# Shaping a minibinder against ribosomal protein uS7

The target is bacterial small ribosomal subunit protein uS7.

Target sequence: MRRRKAEIRHIKPDAQFADKLVTRFVNCLMKDGKKNTARKILYQAFEIIEEKTGKPGIEVFREALGNAAPVIEVRSRRVGGSTYQVPVEVRTERSTALGMRWLINSAKNRNDKSMSSRLARELTDAANNEGGAVRKKDETHRMAEANKAFAHFRF

Starting binder, a 66-residue minibinder: QHYSYFSKRLLLYLASLAEAIAAIVRDGEKKRRLRSFARRAREAARRGASDEEEKRLFDELIRFLQ

Here is the predicted structure of the unmutated complex.
């Protein structure tokens, strides 16, 4: 029997990292513990993306998440009976979680018939720095920017 | 226009920030300008401002605060 030594196909570190992000995203997408259903929805979305754009769905997903993940936000703080907003850097773990949540929530608001189609469109738009999740990120950053400008204002 | 994609949250936040600043500013002209801004930002939020108008209002407040 002609059998080659099984070559280990080493996934590049980015590909392995993206696989972990895919797992995280499936967990965020999951409803009622139905992980297999959520995974099918996401992989169908990747197929739709590839059909429409010619790019691998995983690649578009990575770009979308990078564009939707915030790096700064405002937090409310109560001091002396007054409420103030302060700019806070977003830790990497929270940044990823917010990006994933905003992508899912924005996709749910789309008018397509299936969640797979909704996700495909939202991910494609976010990879192009468009769509509801990216607008949410931009809004969040602009609120923080305005708050920082106020801190330096000379009345 | 894509008003359903606009978040009123930013414009309402900018209006609230402008009014908070106006309350502590001594300069009457600055106070009046900030209150005028807050009214315009709230009105834009109610009718669903375009991306371009939202950006102009944002840039206006940032420029004023610099």
């Amino acid at each position: 029997m002609r059998r080659r030594k099984a070559e280990i196909r080493h996934i590049k570190p980015d590909a392995q990292f993206a696989d972990k992000l895919v797992t995280r995203f499936v967990n965020c997408l999951m409803k009622d513990g139905k992980k297999n259903t959520a995974r099918k929805i996401l992989y169908q979305a990747f197929e739709i993306i590839e059909e429409k754009t010619g790019k691998p769905g995983i690649e578009v997903f990575r770009e979308a998440l990078g564009n939707a993940a915030p790096v700064i936000e405002v937090r409310s703080r109560r001091v002396g009976g007054s409420t103030y907003q302060v700019p806070v850097e977003v830790r990497t773990e929270r940044s990823t979680a917010l990006g994933m949540r905003w992508l899912i929530n924005s996709a749910k608001n789309r008018n397509d018939k299936s969640m797979s189609s909704r996700l495909a469109r939202e991910l494609t738009d976010a990879a192009n720095n468009e769509g509801g999740a990216v607008r949410k990120k931009d809004e969040t950053h602009r609120m923080a920017e305005a708050n920082k400008a106020f801190a330096h204002f000379r009345f | 226009q894509h008003y359903s994609y606009f978040s009123k949250r930013l414009l309402l936040y900018l209006a609230s920030l402008a009014e908070a600043i106006a309350a502590i500013v001594r300069d009457g002209e600055k106070k009046r300008r900030l209150r005028s801004f807050a009214r315009r930002a709230r009105e834009a939020a109610r009718r669903g401002a375009s991306d371009e108008e939202e950006k102009r209002l944002f840039d206006e407040l940032i420029r004023f605060l610099q």

Every structure and effect described here comes from computational prediction, and none has been measured.

## The first helix and the loop beyond it

The first candidate carries Y5K and R9K. Binder Y5 has no stable contact, while R9 lies against target M143, forms a salt bridge with E139 and sits near the like-charged K136. With both mutations, the binder is predicted to bind about as before, so the starting design remains the template, the best design so far. K5 stays unengaged, K9 only grazes target M143, and binder K30 loses its hydrogen bond to the target's R154 backbone. Losing the salt bridge may be offset by relief from the repulsion.

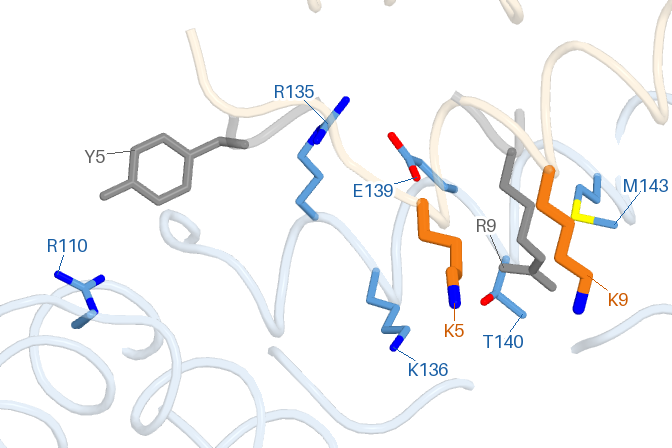
R9K and Y5K near target K136, E139 and M143, with old side chains in gray, new ones in orange and target residues in blue. Throughout, dashed lines are the polar contacts of just the one model drawn; only those that persist from model to model count as bonds in the text.

Next come L10W and V25F. Binder L10 rests on target E139 and R142 and makes a backbone hydrogen bond to E139, while the loop residue V25 touches target F155. This variant is predicted to engage the target less strongly than the template does. It has no reliable pose, so its contacts cannot be read. Either aromatic ring could be too bulky.

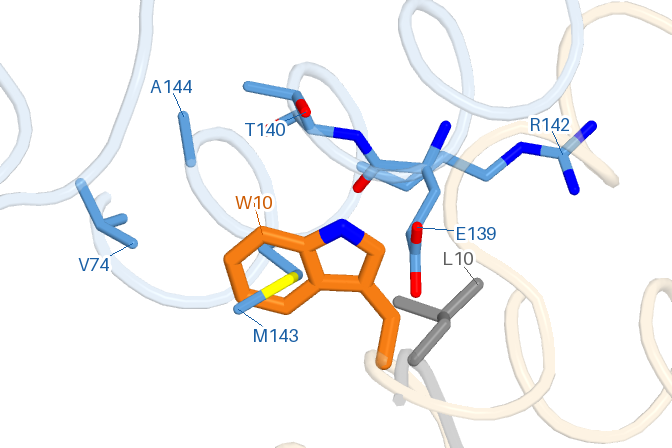
L10W laid onto the earlier design's pose, near target E139, R142 and M143.

L10H changes that same leucine beside target E139 and R142, this time alone. Predicted binding goes down, and the model cannot place the binder with confidence. A flat, polar ring may be a poor substitute for leucine against the hydrocarbon stems of these charged residues.

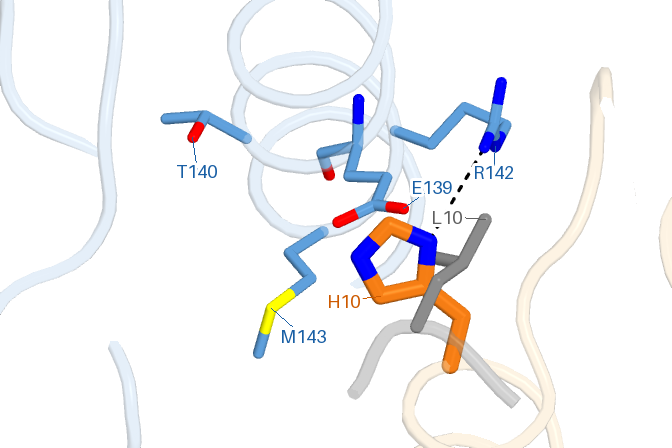
L10H beside target E139, R142 and M143.

L10I swaps the leucine for its isomer. Owing to this mutation, the modelled complex weakens, and its pose is again uncertain. Size and hydrophobicity hardly change, which suggests that shape matters: isoleucine branches closer to the backbone and also favors helices less.

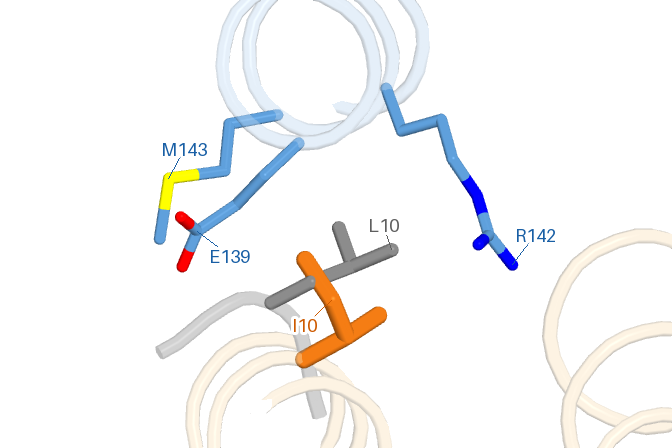
L10I beside target E139, R142 and M143.

One helical turn along, L14F enlarges a binder residue that only brushes target A146. The candidate likely ranks below the template as a binder. No dependable pose emerges, perhaps because even this light contact leaves little room for a ring.

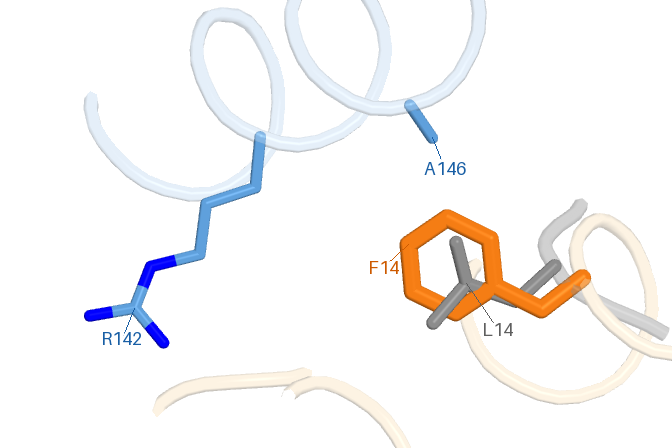
L14F near target R142 and A146.

I21L is paired with V25F. Binder I21 lies against target F150 and F153, and V25 against F155. We'd expect this variant to bind more weakly than the template, and its placement is unresolved. V25F has now appeared in two weaker candidates, but never alone, so it cannot be singled out.

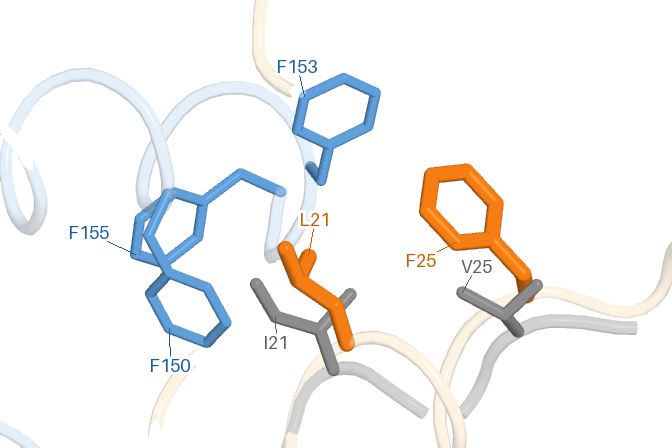
I21L and V25F beside target F150, F153 and F155.

## Around target R135 and R142

S4E and D51Y alter two binder residues with no consistent target contact. With them, the binder is predicted to bind more readily, and this candidate becomes the template. E4 remains unengaged, but Y51, on the third helix, lies against target R135 and R142 and hydrogen bonds to R142. Binder Y3 also settles onto R135. Tyrosine suits arginines, offering a broad ring to lean on and a hydroxyl for hydrogen bonding. That makes D51Y the plausible contributor, though the pair is not separated.

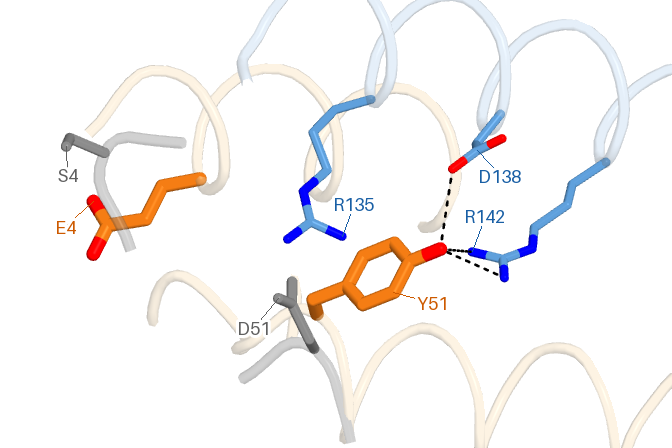
D51Y and S4E, with target R135, D138 and R142.

Y5E puts a negative charge at a binder position that has no steady partner on the target. The variant is predicted to engage less strongly than the template. E5 finds no partner either, so the contacts do not explain the drop.

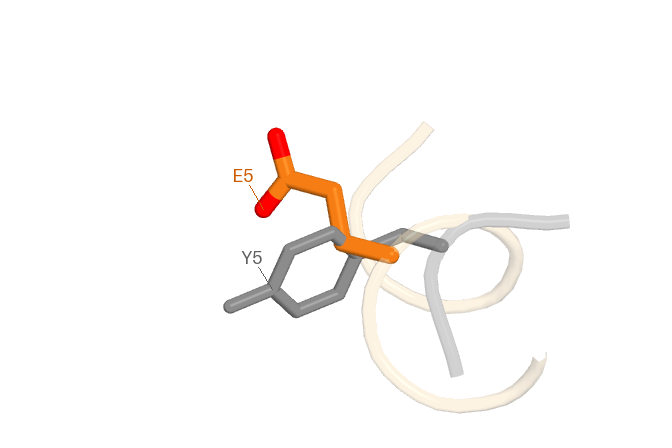
Y5E, with the old binder laid onto the new pose and no target residue close enough to draw.

## Along the target helix from E139 to A149

F58I and L65N both fall on the binder's third helix, where F58 covers target R142 and E145, and L65 meets A149 and F153. Predicted binding falls sharply, leaving no trustworthy pose. Removing a broad ring and putting a polar amide against a hydrophobic patch could each be costly.

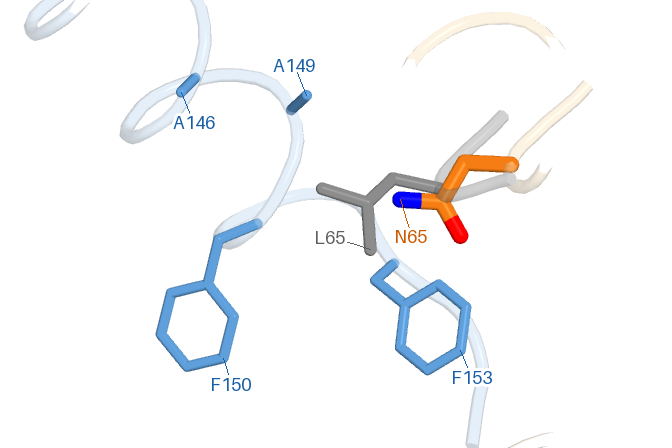
L65N laid onto the earlier design's pose, near target A149, F150 and F153.

Y13W enlarges the binder ring that rests on target M143. The modelled complex weakens as a result, and the binder's position becomes uncertain. Tryptophan may fit this site poorly, and it lacks the hydroxyl available to tyrosine, which hydrogen bonds to target N147 in the starting design.

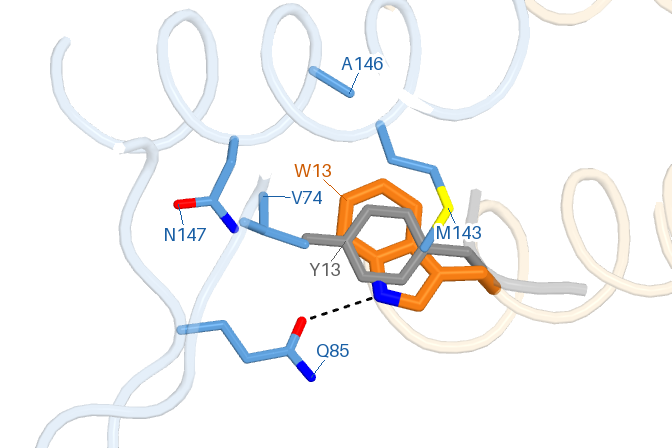
Y13W among target V74, Q85, M143 and N147.

L10Y comes with F64V. In the current template, binder L10 keeps its backbone bond to target E139 and nestles against R142 and M143, while F64 touches F153. This candidate likely ranks far below the template as a binder. With no clear pose to inspect, we can only infer crowding at position 10, lost aromatic contact at 64, or both.

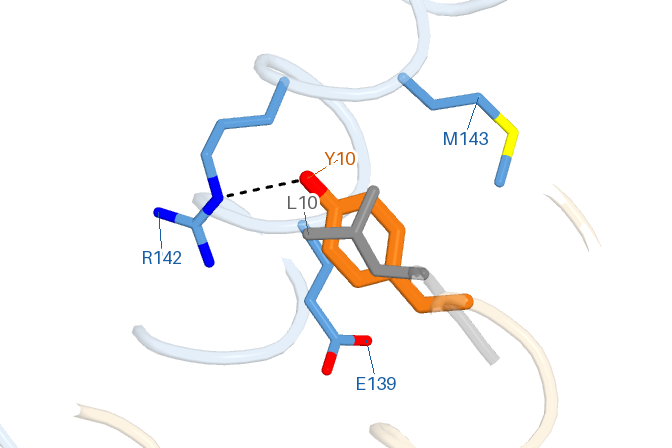
L10Y beside target E139, R142 and M143.

L10N and Y51N replace the binder's leucine at target R142 and M143 and its tyrosine at R135 and R142. We'd expect binding to be much weaker than the template's, and no convincing pose is found. Two small amides probably leave R142 poorly covered from both helices at once.

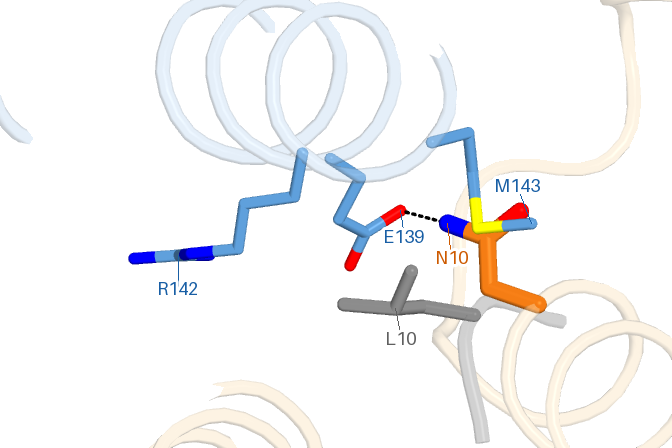
L10N beside target E139, R142 and M143.

Y51E changes that tyrosine again, alongside I62V, which shortens a binder residue lying on target E145 and A146. The binder is now predicted to bind less readily, with an ill-defined pose. Glutamate could pair with arginine, but it offers no ring and would sit near the acidic target D138. Valine may also leave a gap.

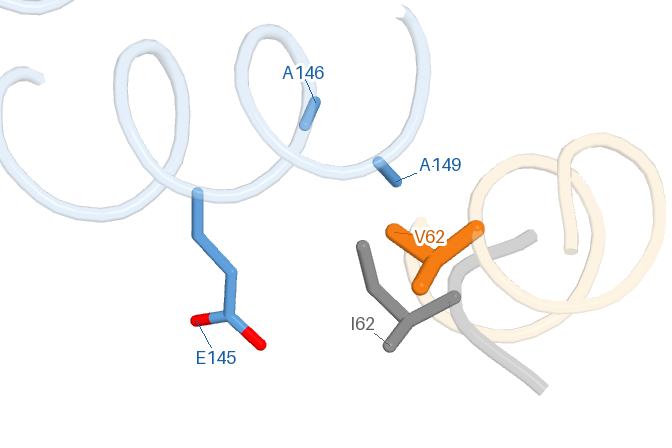
I62V near target E145, A146 and A149.

F6T is combined with L10N. Binder F6 spreads over target G132, R135, K136 and E139, next to L10 on R142 and M143. This variant is predicted to engage about as strongly as the template, which stays in place. The pose shifts: T6 only skims target K136 and E139, while N10 hydrogen bonds to E139 and touches M143. Binder Y13 gains contact with target Q85 and N147, but Y3 leaves R135, I24 and V25 leave F155, and E54 approaches the like-charged E139. Leucine at 10 is therefore replaceable in some settings, perhaps because a smaller residue at 6 lets the helix resettle.

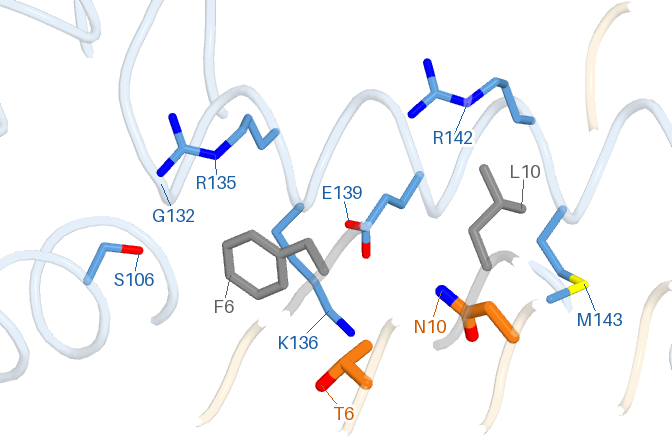
L10N and F6T near target R135, K136, E139, R142 and M143.

## The target's aromatic tail and the helix leading to it

A20M lengthens a binder residue with no lasting contact, and F58Y adds a hydroxyl to the ring on target R142 and E145. Predicted binding goes up, and both mutations join the template. M20 reaches target F150, while Y58 stays on R142. Binder S7 gains a hydrogen bond to target E139, R9 meets M143, and Y5 replaces Y3 and F6 against R135, although E54 loses its salt bridge with R142. Flexible, hydrophobic methionine is a good match for a phenylalanine ring, but either mutation could account for the gain.

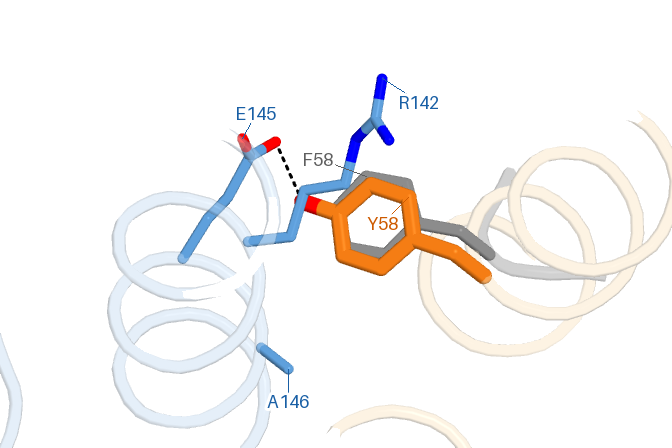
F58Y beside target R142, E145 and A146.

I21A trims a binder side chain that now touches target F150, F153 and F155. Owing to this one mutation, the modelled complex strengthens greatly, giving a new template. A21 still touches the same rings, and binder L65 now reaches target F150, while Y5 leaves R135. A methyl group probably lets the aromatic cluster sit closer, and alanine also favors the helix. That reading fits the earlier result with the bulky leucine, although V25F accompanied it.

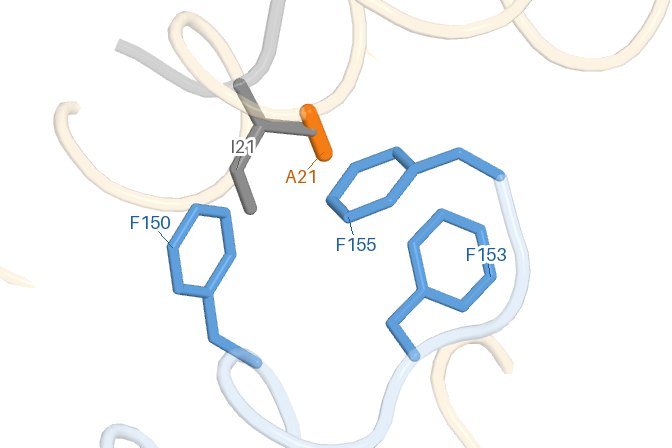
I21A among target F150, F153 and F155.

L14Y puts a ring where the binder's leucine only grazes target A146. This candidate likely ranks far below the template as a binder. Y14 does press on A146, and binder Y51 and E54 gain contact with target R142, E54 through a salt bridge. However, L10 loses its backbone bond to target E139, A21 leaves F155, and F64 leaves F153. As with L14F, the ring may act as a wedge, making a local contact at the expense of the wider fit.

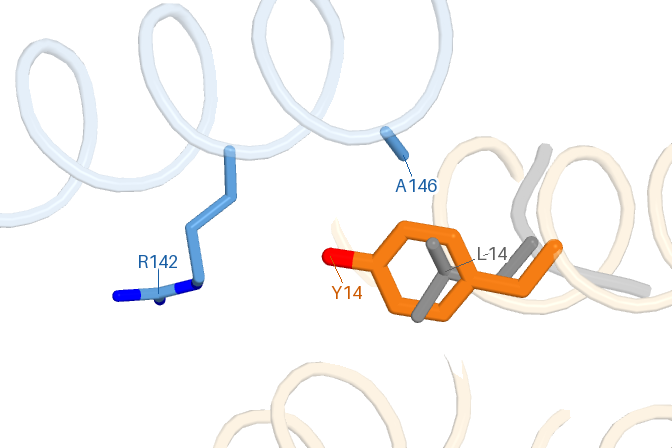
L14Y near target R142 and A146.

## The whole interface

The best design carries S4E, A20M, I21A, D51Y and F58Y. It is predicted to bind far better than the starting design, with a confidently modelled interface.

Final binder: QHYEYFSKRLLLYLASLAEMAAAIVRDGEKKRRLRSFARRAREAARRGASYEEEKRLYDELIRFLQ

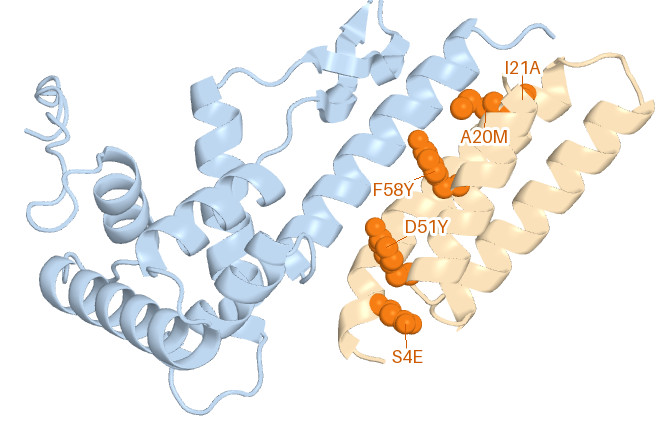
The final complex, with the target in pale blue, the binder in pale orange and side chains that differ from the start as orange spheres.

The predictions favor tyrosines against the charged part of the target helix. Binder Y51 lies on target R135 and hydrogen bonds to D138 and R142, while Y58 covers R142 and E145. Between the charged and hydrophobic regions, they favor leucine at binder position 10 against target R142 and M143, and tyrosine at 13 against M143 and N147.

Farther along, the modelled interface calls for close hydrophobic packing. Binder L17, I62 and L65 cover the target's A146, A149 and F150, while M20, A21, I24, V25, F64 and L65 surround the rings of F150, F153 and F155. The clearest single gain comes from keeping position 21 small.

The predictions argue against rings at binder positions 10 and 14, isoleucine at 10, tryptophan at 13 and glutamate at 5. On the less direct evidence of paired mutations, they also discourage phenylalanine at 25 and smaller side chains at 51, 58, 62, 64 and 65.